# Nanobody variants against a Pseudomonas conserved domain protein

Target, a conserved domain protein from Pseudomonas: MTSQNKNWIVRDDRASDVNTLTVAGVVPTTASNTFPMLTVSNTQGGTGQLVLNLTYKTEDYGLQVMGEAQVIYTQPSDPTITSVWIYQDNKLLVGIDDITVIH

Starting nanobody, numbered sequentially along its chain: EVQLVESGGGLVQPGGSLRLSCAASGFPFFIDFMSWVRQAPGKGLEWIGRINNYGDTAYNPSLKSLVTISRDNSKNTLYLQMNSLRAEDTATYYCARIRAGFPIPYGGSIGLLDYWGQGTTVTVSS

Predicted complex (target, then binder):
């Protein structure tokens, strides 16, 4: 069974003028100065897996307000990637194997 | 590059309804949060609401009963449905993209809009 978290999308646009794989999500925030980031994991995943880490960076000034933020990771299109696995604090947050392909 | 083009504005009688469209191009619309803002003649900007990439909405409480924001990601289009229009709803209506990567309070923020359309004018005649 393939499923994608409602808040996460993976799209691989293979059109020659775009050529971009995009991973995007919506994550909660607790302050106006707390910024989510997705970075490639130093540890390689299995074959066809793109592994990303979700982290938050807190800047100097902000308000304690509840909200949400989009978080985005992009790289060149890669048809060898068949799934994306996102970790936070060394725990699996979400696995996405339903990649939308655009030609 | 990034383009947002509003349409559907015009003259409408009090009590009438109108649906505005915003055609987006030059960016991956399907991941972005979008917002509607209006500006009545001689007035400041008024935030109407926003919609995240999955269709979840938040509205200005003073307009909540009058407006509905929706999106069609397959058509790269944002919509604003307005009902029971009043003379005070006469304004230029803008669609705008919300700045990526910034925390967006659930109550909204005009200060986080990075690209704006040219606007479409709605006149509610009396």
């Amino acid at each position: 069974m393939t499923s994608q978290n409602k808040n996460w999308i993976v799209r691989d646009d293979r059109a020659s003028d775009v050529n971009t794989l995009t991973v995007a999500g919506v994550v909660p925030t607790t302050a106006s100065n707390t910024f989510p980031m997705l970075t490639v994991s130093n540890t390689q995943g299995g074959t066809g897996q793109l592994v990303l880490n979700l982290t938050y960076k807190t800047e100097d000034y902000g308000l304690q307000v509840m909200g949400e933020a989009q978080v985005i990771y992009t790289q060149p299109s890669d048809p060898t990637i068949t799934s994306v696995w996102i970790y936070q604090d060394n725990k699996l947050l979400v696995g996405i194997d339903d990649i939308t392909v655009i030609h | 590059e990034v383009q947002l083009v509003e349409s559907g504005g015009g003259l409408v009688q009090p009590g009438g309804s109108l649906r505005l469209s915003c055609a987006a191009s030059g960016f991956p619309f399907f991941i972005d949060f979008m917002s509607w803002v209006r500006q009545a003649p001689g007035k400041g900007l008024e935030w109407i609401g926003r919609i995240n990439n999955y269709g979840d909405t938040a509205y200005n409480p003073s307009l909540k009963s009058l407006v509905t924001i929706s999106r069609d990601n397959s058509k790269n289009t944002l919509y604003l449905q307005m009902n029971s229009l009043r003379a005070e709803d006469t304004a230029t209506y803008y669609c705008a993209r919300i700045r990526a990567g910034f925390p967006i309070p659930y109550g909204g923020s005009i200060g986080l809009l990075d690209y704006w359309g040219q606007g479409t004018t709605v006149t509610v005649s009396s």

All structures and binding effects here are inferred by computation rather than observed.

## 1. Gly101 and Ile104

Does changing the binder's Gly101 to Tyr and Ile104 to Leu improve predicted binding? No, it worsens, and the start remains the parent sequence. In CDR3, Gly101 grazes target Phe35, Pro36 and Gln70, while Ile104 shares a backbone hydrogen bond with target Glu68. The candidate cannot be placed reliably, so its contacts offer no explanation.

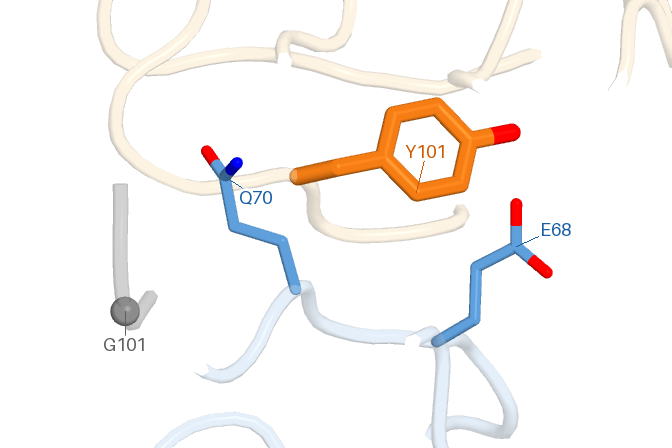
Gly101 to Tyr, overlaid on the parent's pose near target Glu68 and Gln70, with the old residue gray, the new orange and the target's blue. The close-ups each come from a single predicted structure, whose polar contacts are dashed; the description keeps to bonds found in a majority of the models.

## 2. Asp32 and Tyr54

Do Asp32 to Tyr and Tyr54 to Phe bring stronger predicted binding? Yes, far stronger, and both are carried forward. In CDR1, position 32 trades its hydrogen bond to target Gln70 for a glancing contact. In CDR2, position 54 loses hydrogen bonds to the backbone of target Lys6 and Trp8, stays against Asn7, Trp8 and Ile9, and gains Gly25 and Val26. A nonpolar ring may suit this patch, but neither change can be credited alone.

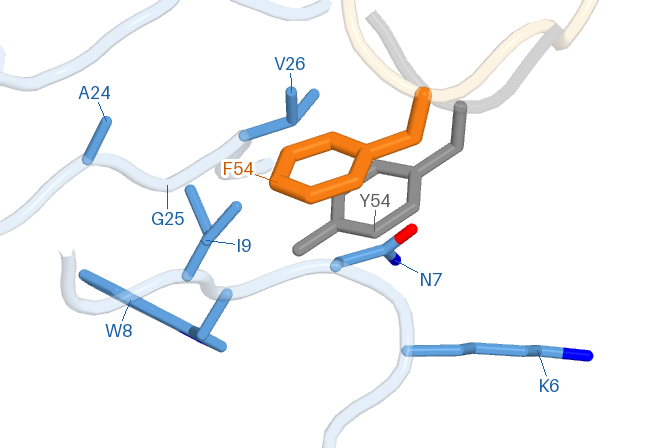
Tyr54 to Phe, with target Lys6 through Ile9 and Ala24 through Val26.

## 3. Pro103

Were the binder to carry Pro103 to Phe, how would it fare? Likely far worse than the parent sequence. The CDR3 proline rests against target Thr29, Ser32 and Phe35. Phenylalanine leaves Phe35 and reaches Ala31, Val65, Met66 and Gly67. Its bulk probably displaces the loop, since binder Phe102 and Pro105 lose their respective contacts with target Phe35 and Val65.

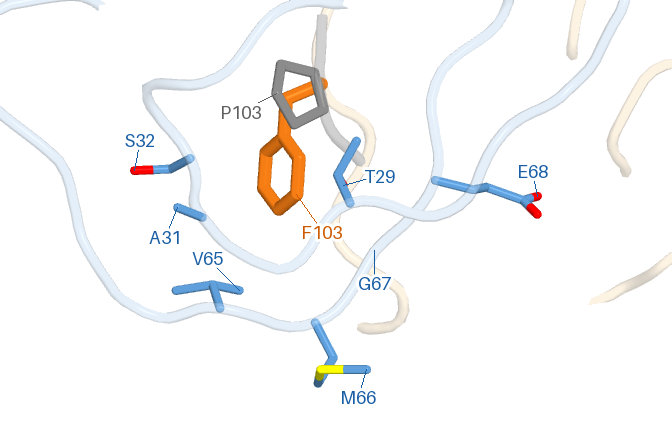
Pro103 to Phe, with target Thr29, Ser32, Val65 and Met66.

## 4. Phe30

Does Phe30 to Thr improve modelled binding? No, it weakens. The CDR1 ring lies against target Ile9, Arg11 and Thr22, whereas threonine only brushes Arg11 and seems too small to cover this surface. Binder Phe54 also loses target Gly25, and a new backbone hydrogen bond between binder Gly101 and target Gln70 apparently does not compensate.

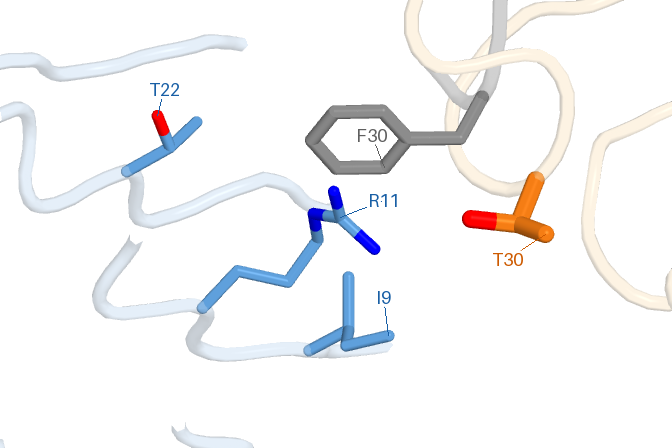
Phe30 to Thr, with target Ile9, Arg11 and Thr22.

## 5. Asn53

Does Asn53 to Leu give stronger computed binding than the parent sequence? Yes, and the change is kept. In CDR2, asparagine hardly reaches target Val26, while leucine settles against it. The gain plausibly comes from pairing hydrophobic side chains, which shields both from water.

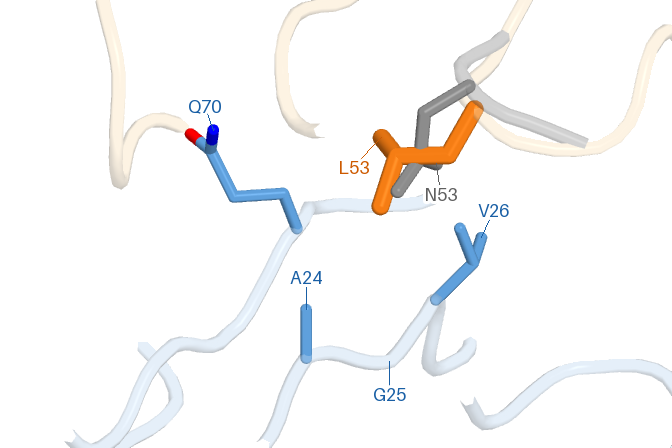
Asn53 to Leu, with target Ala24, Gly25, Val26 and Gln70.

## 6. Phe33

How would a binder carrying Phe33 to Met fare? Likely worse than the parent sequence. Both CDR1 side chains contact target Val26, Glu68, Ala69 and Gln70. However, Gln70 exchanges hydrogen bonds with the backbones of binder Ile31 and Gly101 for ones with Met33 and Ile98. A rigid ring may organize this region better than flexible methionine.

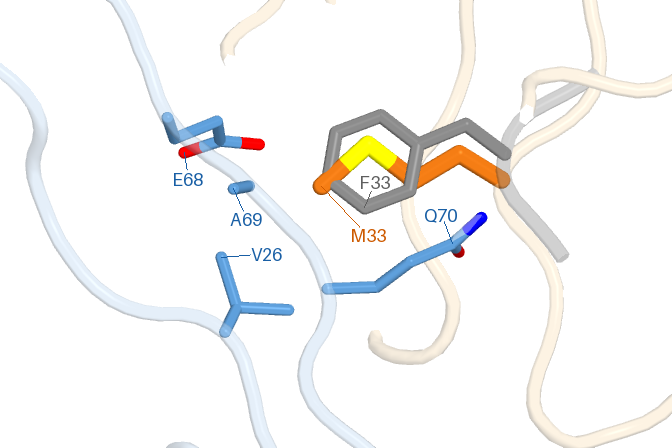
Phe33 to Met, with target Val26, Glu68, Ala69 and Gln70.

## 7. Leu53

Does Leu53 to Glu raise predicted affinity? No, it falls sharply. Glutamate still lies against target Val26, but brings a charge to a hydrophobic contact. Valine cannot replace the water stripped from a carboxylate, which probably makes this pairing costly.

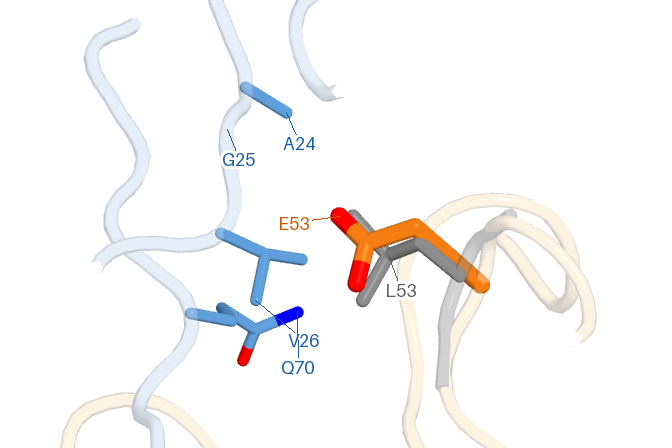
Leu53 to Glu, with target Ala24, Gly25, Val26 and Gln70.

## 8. Pro103 and Ile104

Do Pro103 to Ser and Ile104 to Arg strengthen modelled binding? No, it becomes much weaker. Serine forms hydrogen bonds with target Thr29 and the backbone of Ala31 and Thr34, but leaves Phe35. Arg104 retains the backbone bond to target Glu68, while binder Gly101 loses its bond to target Gln70. Extra hydrogen bonds guarantee no gain, and the blame cannot be divided between the changes.

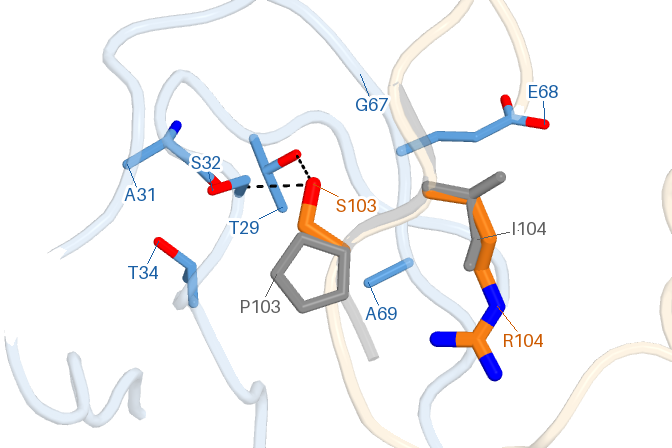
Pro103 to Ser and Ile104 to Arg, with target Thr29, Ala31, Thr34 and Glu68.

## 9. Pro103

Were the binder to carry Pro103 to Tyr, how would it compare with the parent sequence? Likely far worse. Tyrosine keeps target Thr29 and Ser32 but exchanges Thr34 and Phe35 for Val65, which binder Pro105 loses. Although binder Leu53 gains target Gln70, a large ring again appears to crowd CDR3.

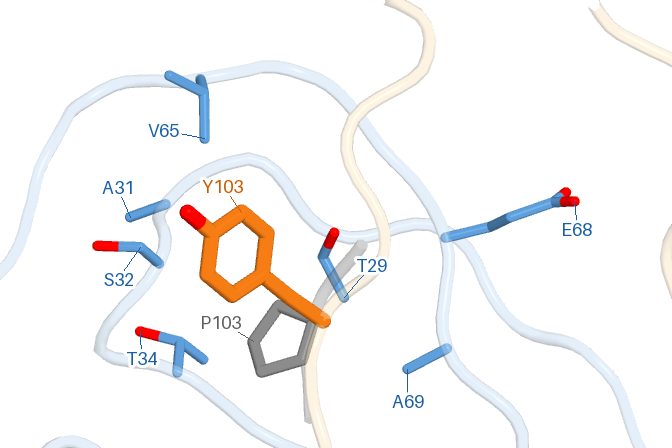
Pro103 to Tyr, with target Thr29, Ser32, Thr34 and Val65.

## 10. Pro103

Does Pro103 to Met improve computed binding? No, it declines. Like tyrosine, methionine contacts target Thr29, Ser32 and Val65, and binder Pro105 loses Val65. The penalty is smaller than for the aromatic rings, perhaps because a flexible chain is easier to accommodate.

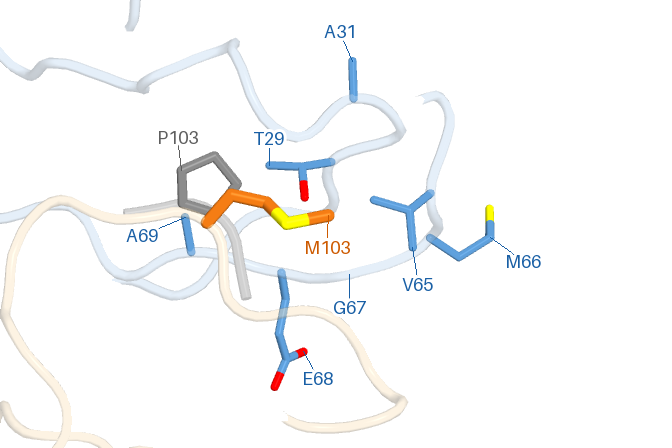
Pro103 to Met, with target Thr29, Ala31, Val65 and Met66.

## 11. Ile98

Does Ile98 to Tyr bring stronger predicted binding? Yes, and this candidate becomes the parent sequence. Neither residue at this CDR3 position touches the target consistently. Elsewhere, binder Leu53 gains target Gln70 and binder Pro103 loses target Thr34. Tyrosine might support the loop's shape, but the contacts do not explain the gain.

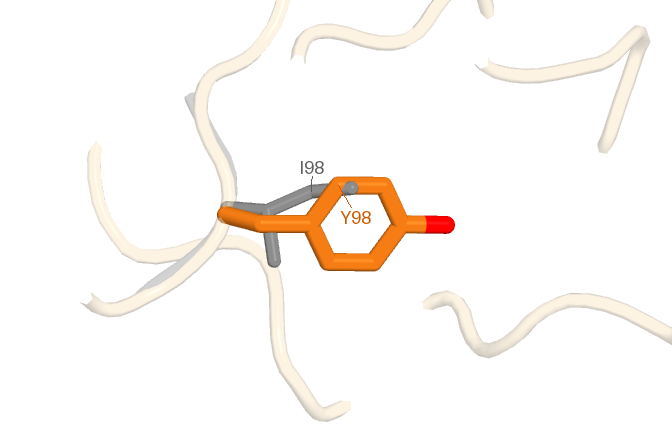
Ile98 to Tyr, with no target residue near enough to draw.

## 12. Ala100

How would the binder fare with Ala100 to Pro? Likely on par with the parent sequence, which is retained. Either CDR3 residue only skims target Gln70, suggesting a peripheral position. Binder Phe30 loses target Ile9 and binder Leu53 loses target Gln70, at no evident cost.

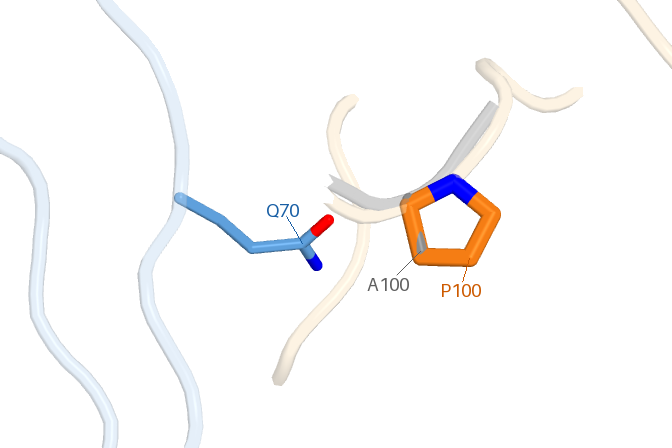
Ala100 to Pro, with target Gln70.

## 13. Phe33

Does Phe33 to Arg increase expected affinity? No, it drops steeply. Arginine makes a hydrogen bond to the backbone of target Glu68 but gives up the ring's packing against Val26, Glu68, Ala69 and Gln70. Binder Asn52 also loses target Val26. Together with the methionine result, this suggests that the site prefers a flat, nonpolar side chain.

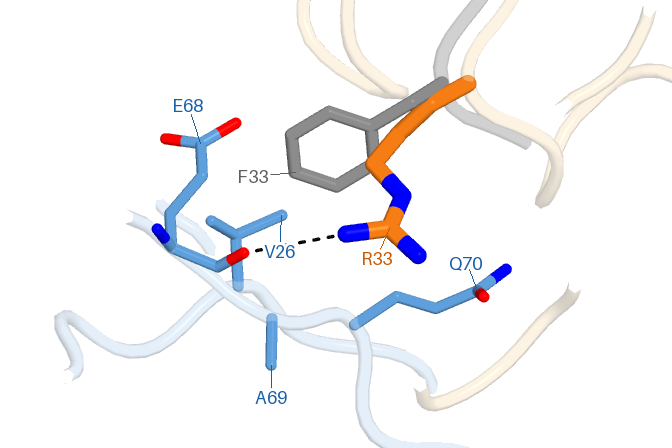
Phe33 to Arg, with target Val26, Glu68, Ala69 and Gln70.

## 14. Phe54 and Pro103

Do Phe54 to Leu and Pro103 to Thr strengthen predicted binding? No, it roughly matches the parent sequence, and neither is kept. Leu54 retains only target Asn7 and Val26, while binder Leu53 picks up target Ile9. Thr103 leaves target Ser32 and Phe35, meets Gly67, and forms hydrogen bonds to Thr29 and the Ala31 backbone. Both changes may be tolerated, or their effects may cancel.

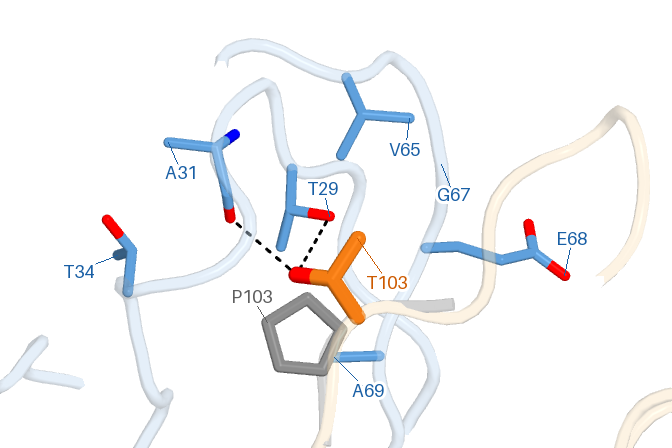
Pro103 to Thr, with target Thr29, Ala31 and Gly67.

## 15. Phe30

Were the binder to carry Phe30 to Trp, how would it fare? Likely about as well as the parent sequence, so Phe30 stays. Tryptophan preserves contact with target Ile9, Arg11 and Thr22 and adds Ala24, which binder Ile31 loses. Unlike threonine, either aromatic residue seems large enough for this patch.

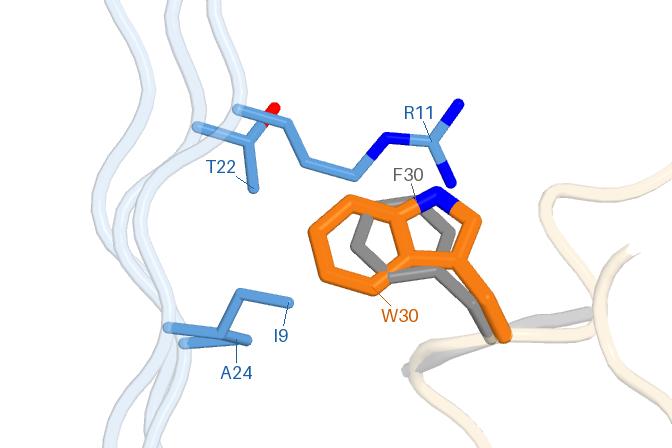
Phe30 to Trp, with target Ile9, Arg11, Thr22 and Ala24.

## 16. Ile104

Does Ile104 to Leu alone improve modelled binding? No, it stays about the same, and Ile104 remains. The backbone hydrogen bond to target Glu68 survives, although binder Arg50 loses its salt bridge to that residue. This points to Gly101 to Tyr as the likelier problem in candidate 1, though the parent sequence differs there.

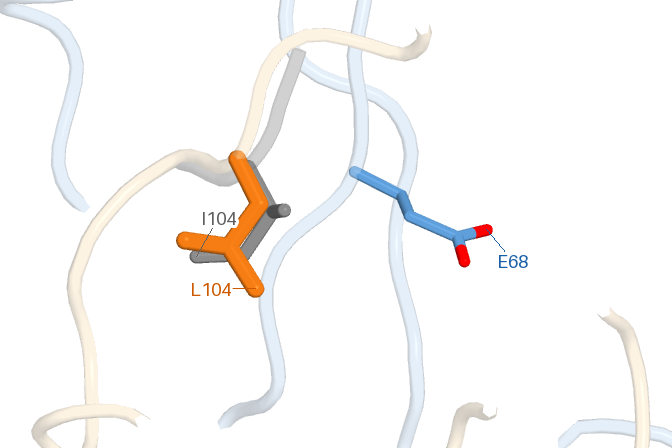
Ile104 to Leu, with target Glu68.

## 17. Phe102

Does Phe102 to Gly bring stronger computed binding? No, it is essentially level, and the parent sequence stands. The CDR3 ring leans on target Phe35, whereas glycine only grazes Phe35, Glu68 and Ala69. Either the ring contributes little, or a new contact between binder Pro103 and target Thr34 offsets its loss.

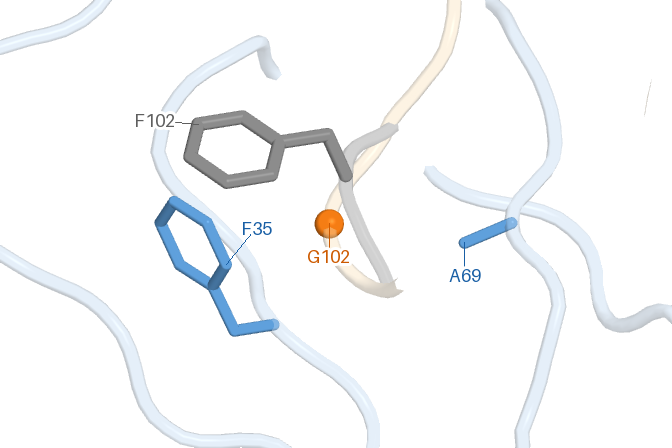
Phe102 to Gly, with target Phe35 and Ala69.

## 18. Phe102

How would a binder with Phe102 to Tyr fare? Likely on par with the parent sequence, which is kept. Both rings rest against target Phe35, and the added hydroxyl finds no evident partner.

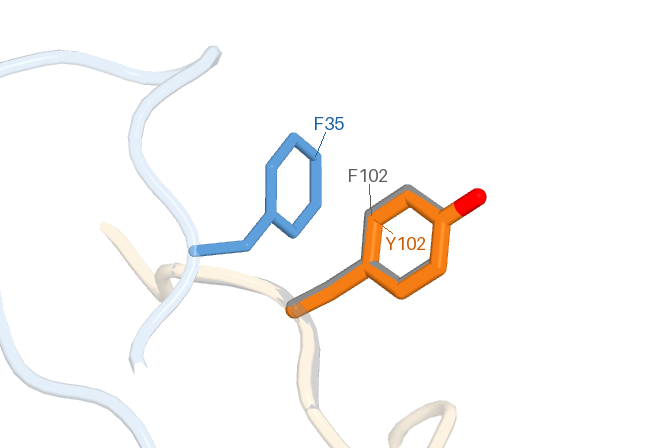
Phe102 to Tyr, with target Phe35.

## What the predictions favor

The best design carries Asp32 to Tyr, Asn53 to Leu, Tyr54 to Phe and Ile98 to Tyr, and is predicted to bind far better than the start, with a confidently modelled interface.

Its sequence: EVQLVESGGGLVQPGGSLRLSCAASGFPFFIYFMSWVRQAPGKGLEWIGRINLFGDTAYNPSLKSLVTISRDNSKNTLYLQMNSLRAEDTATYYCARYRAGFPIPYGGSIGLLDYWGQGTTVTVSS

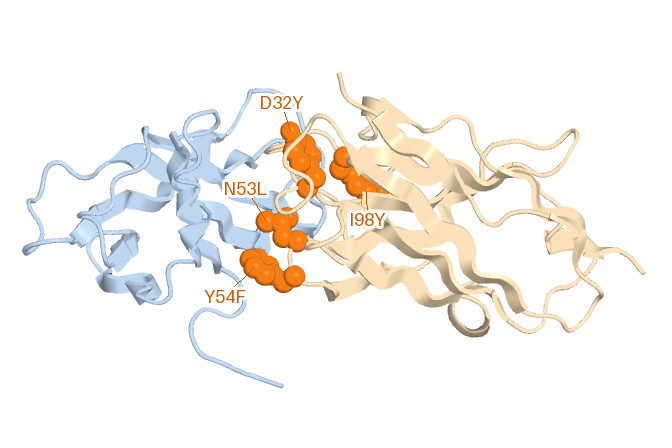
The final complex, with the target pale blue, the binder pale orange and side chains that differ from the start as orange spheres.

The predictions favor nonpolar coverage of the target's strands. Binder position 30 suits an aromatic ring over target Ile9, Arg11 and Thr22. Around target Val26, the binder does best with Phe33 and Leu53. Binder Phe54 and Tyr32 are supported only as a pair, while Tyr98 seems to help indirectly.

In CDR3, the backbones of Gly101, Ile104 and Tyr106 form hydrogen bonds with the target's stretch from Met66 to Gln70. A compact residue such as proline is favored at binder position 103, while positions 100 and 102 tolerate the replacements tried. Binder Arg50 and Asn52 supply polar contacts to target Glu68 but, like Pro105 and Tyr106, are not varied.

The predictions argue against a small polar residue at binder position 30, losing the ring at 33, arginine at 33 in particular, glutamate at 53, and bulk at 103 and probably 101.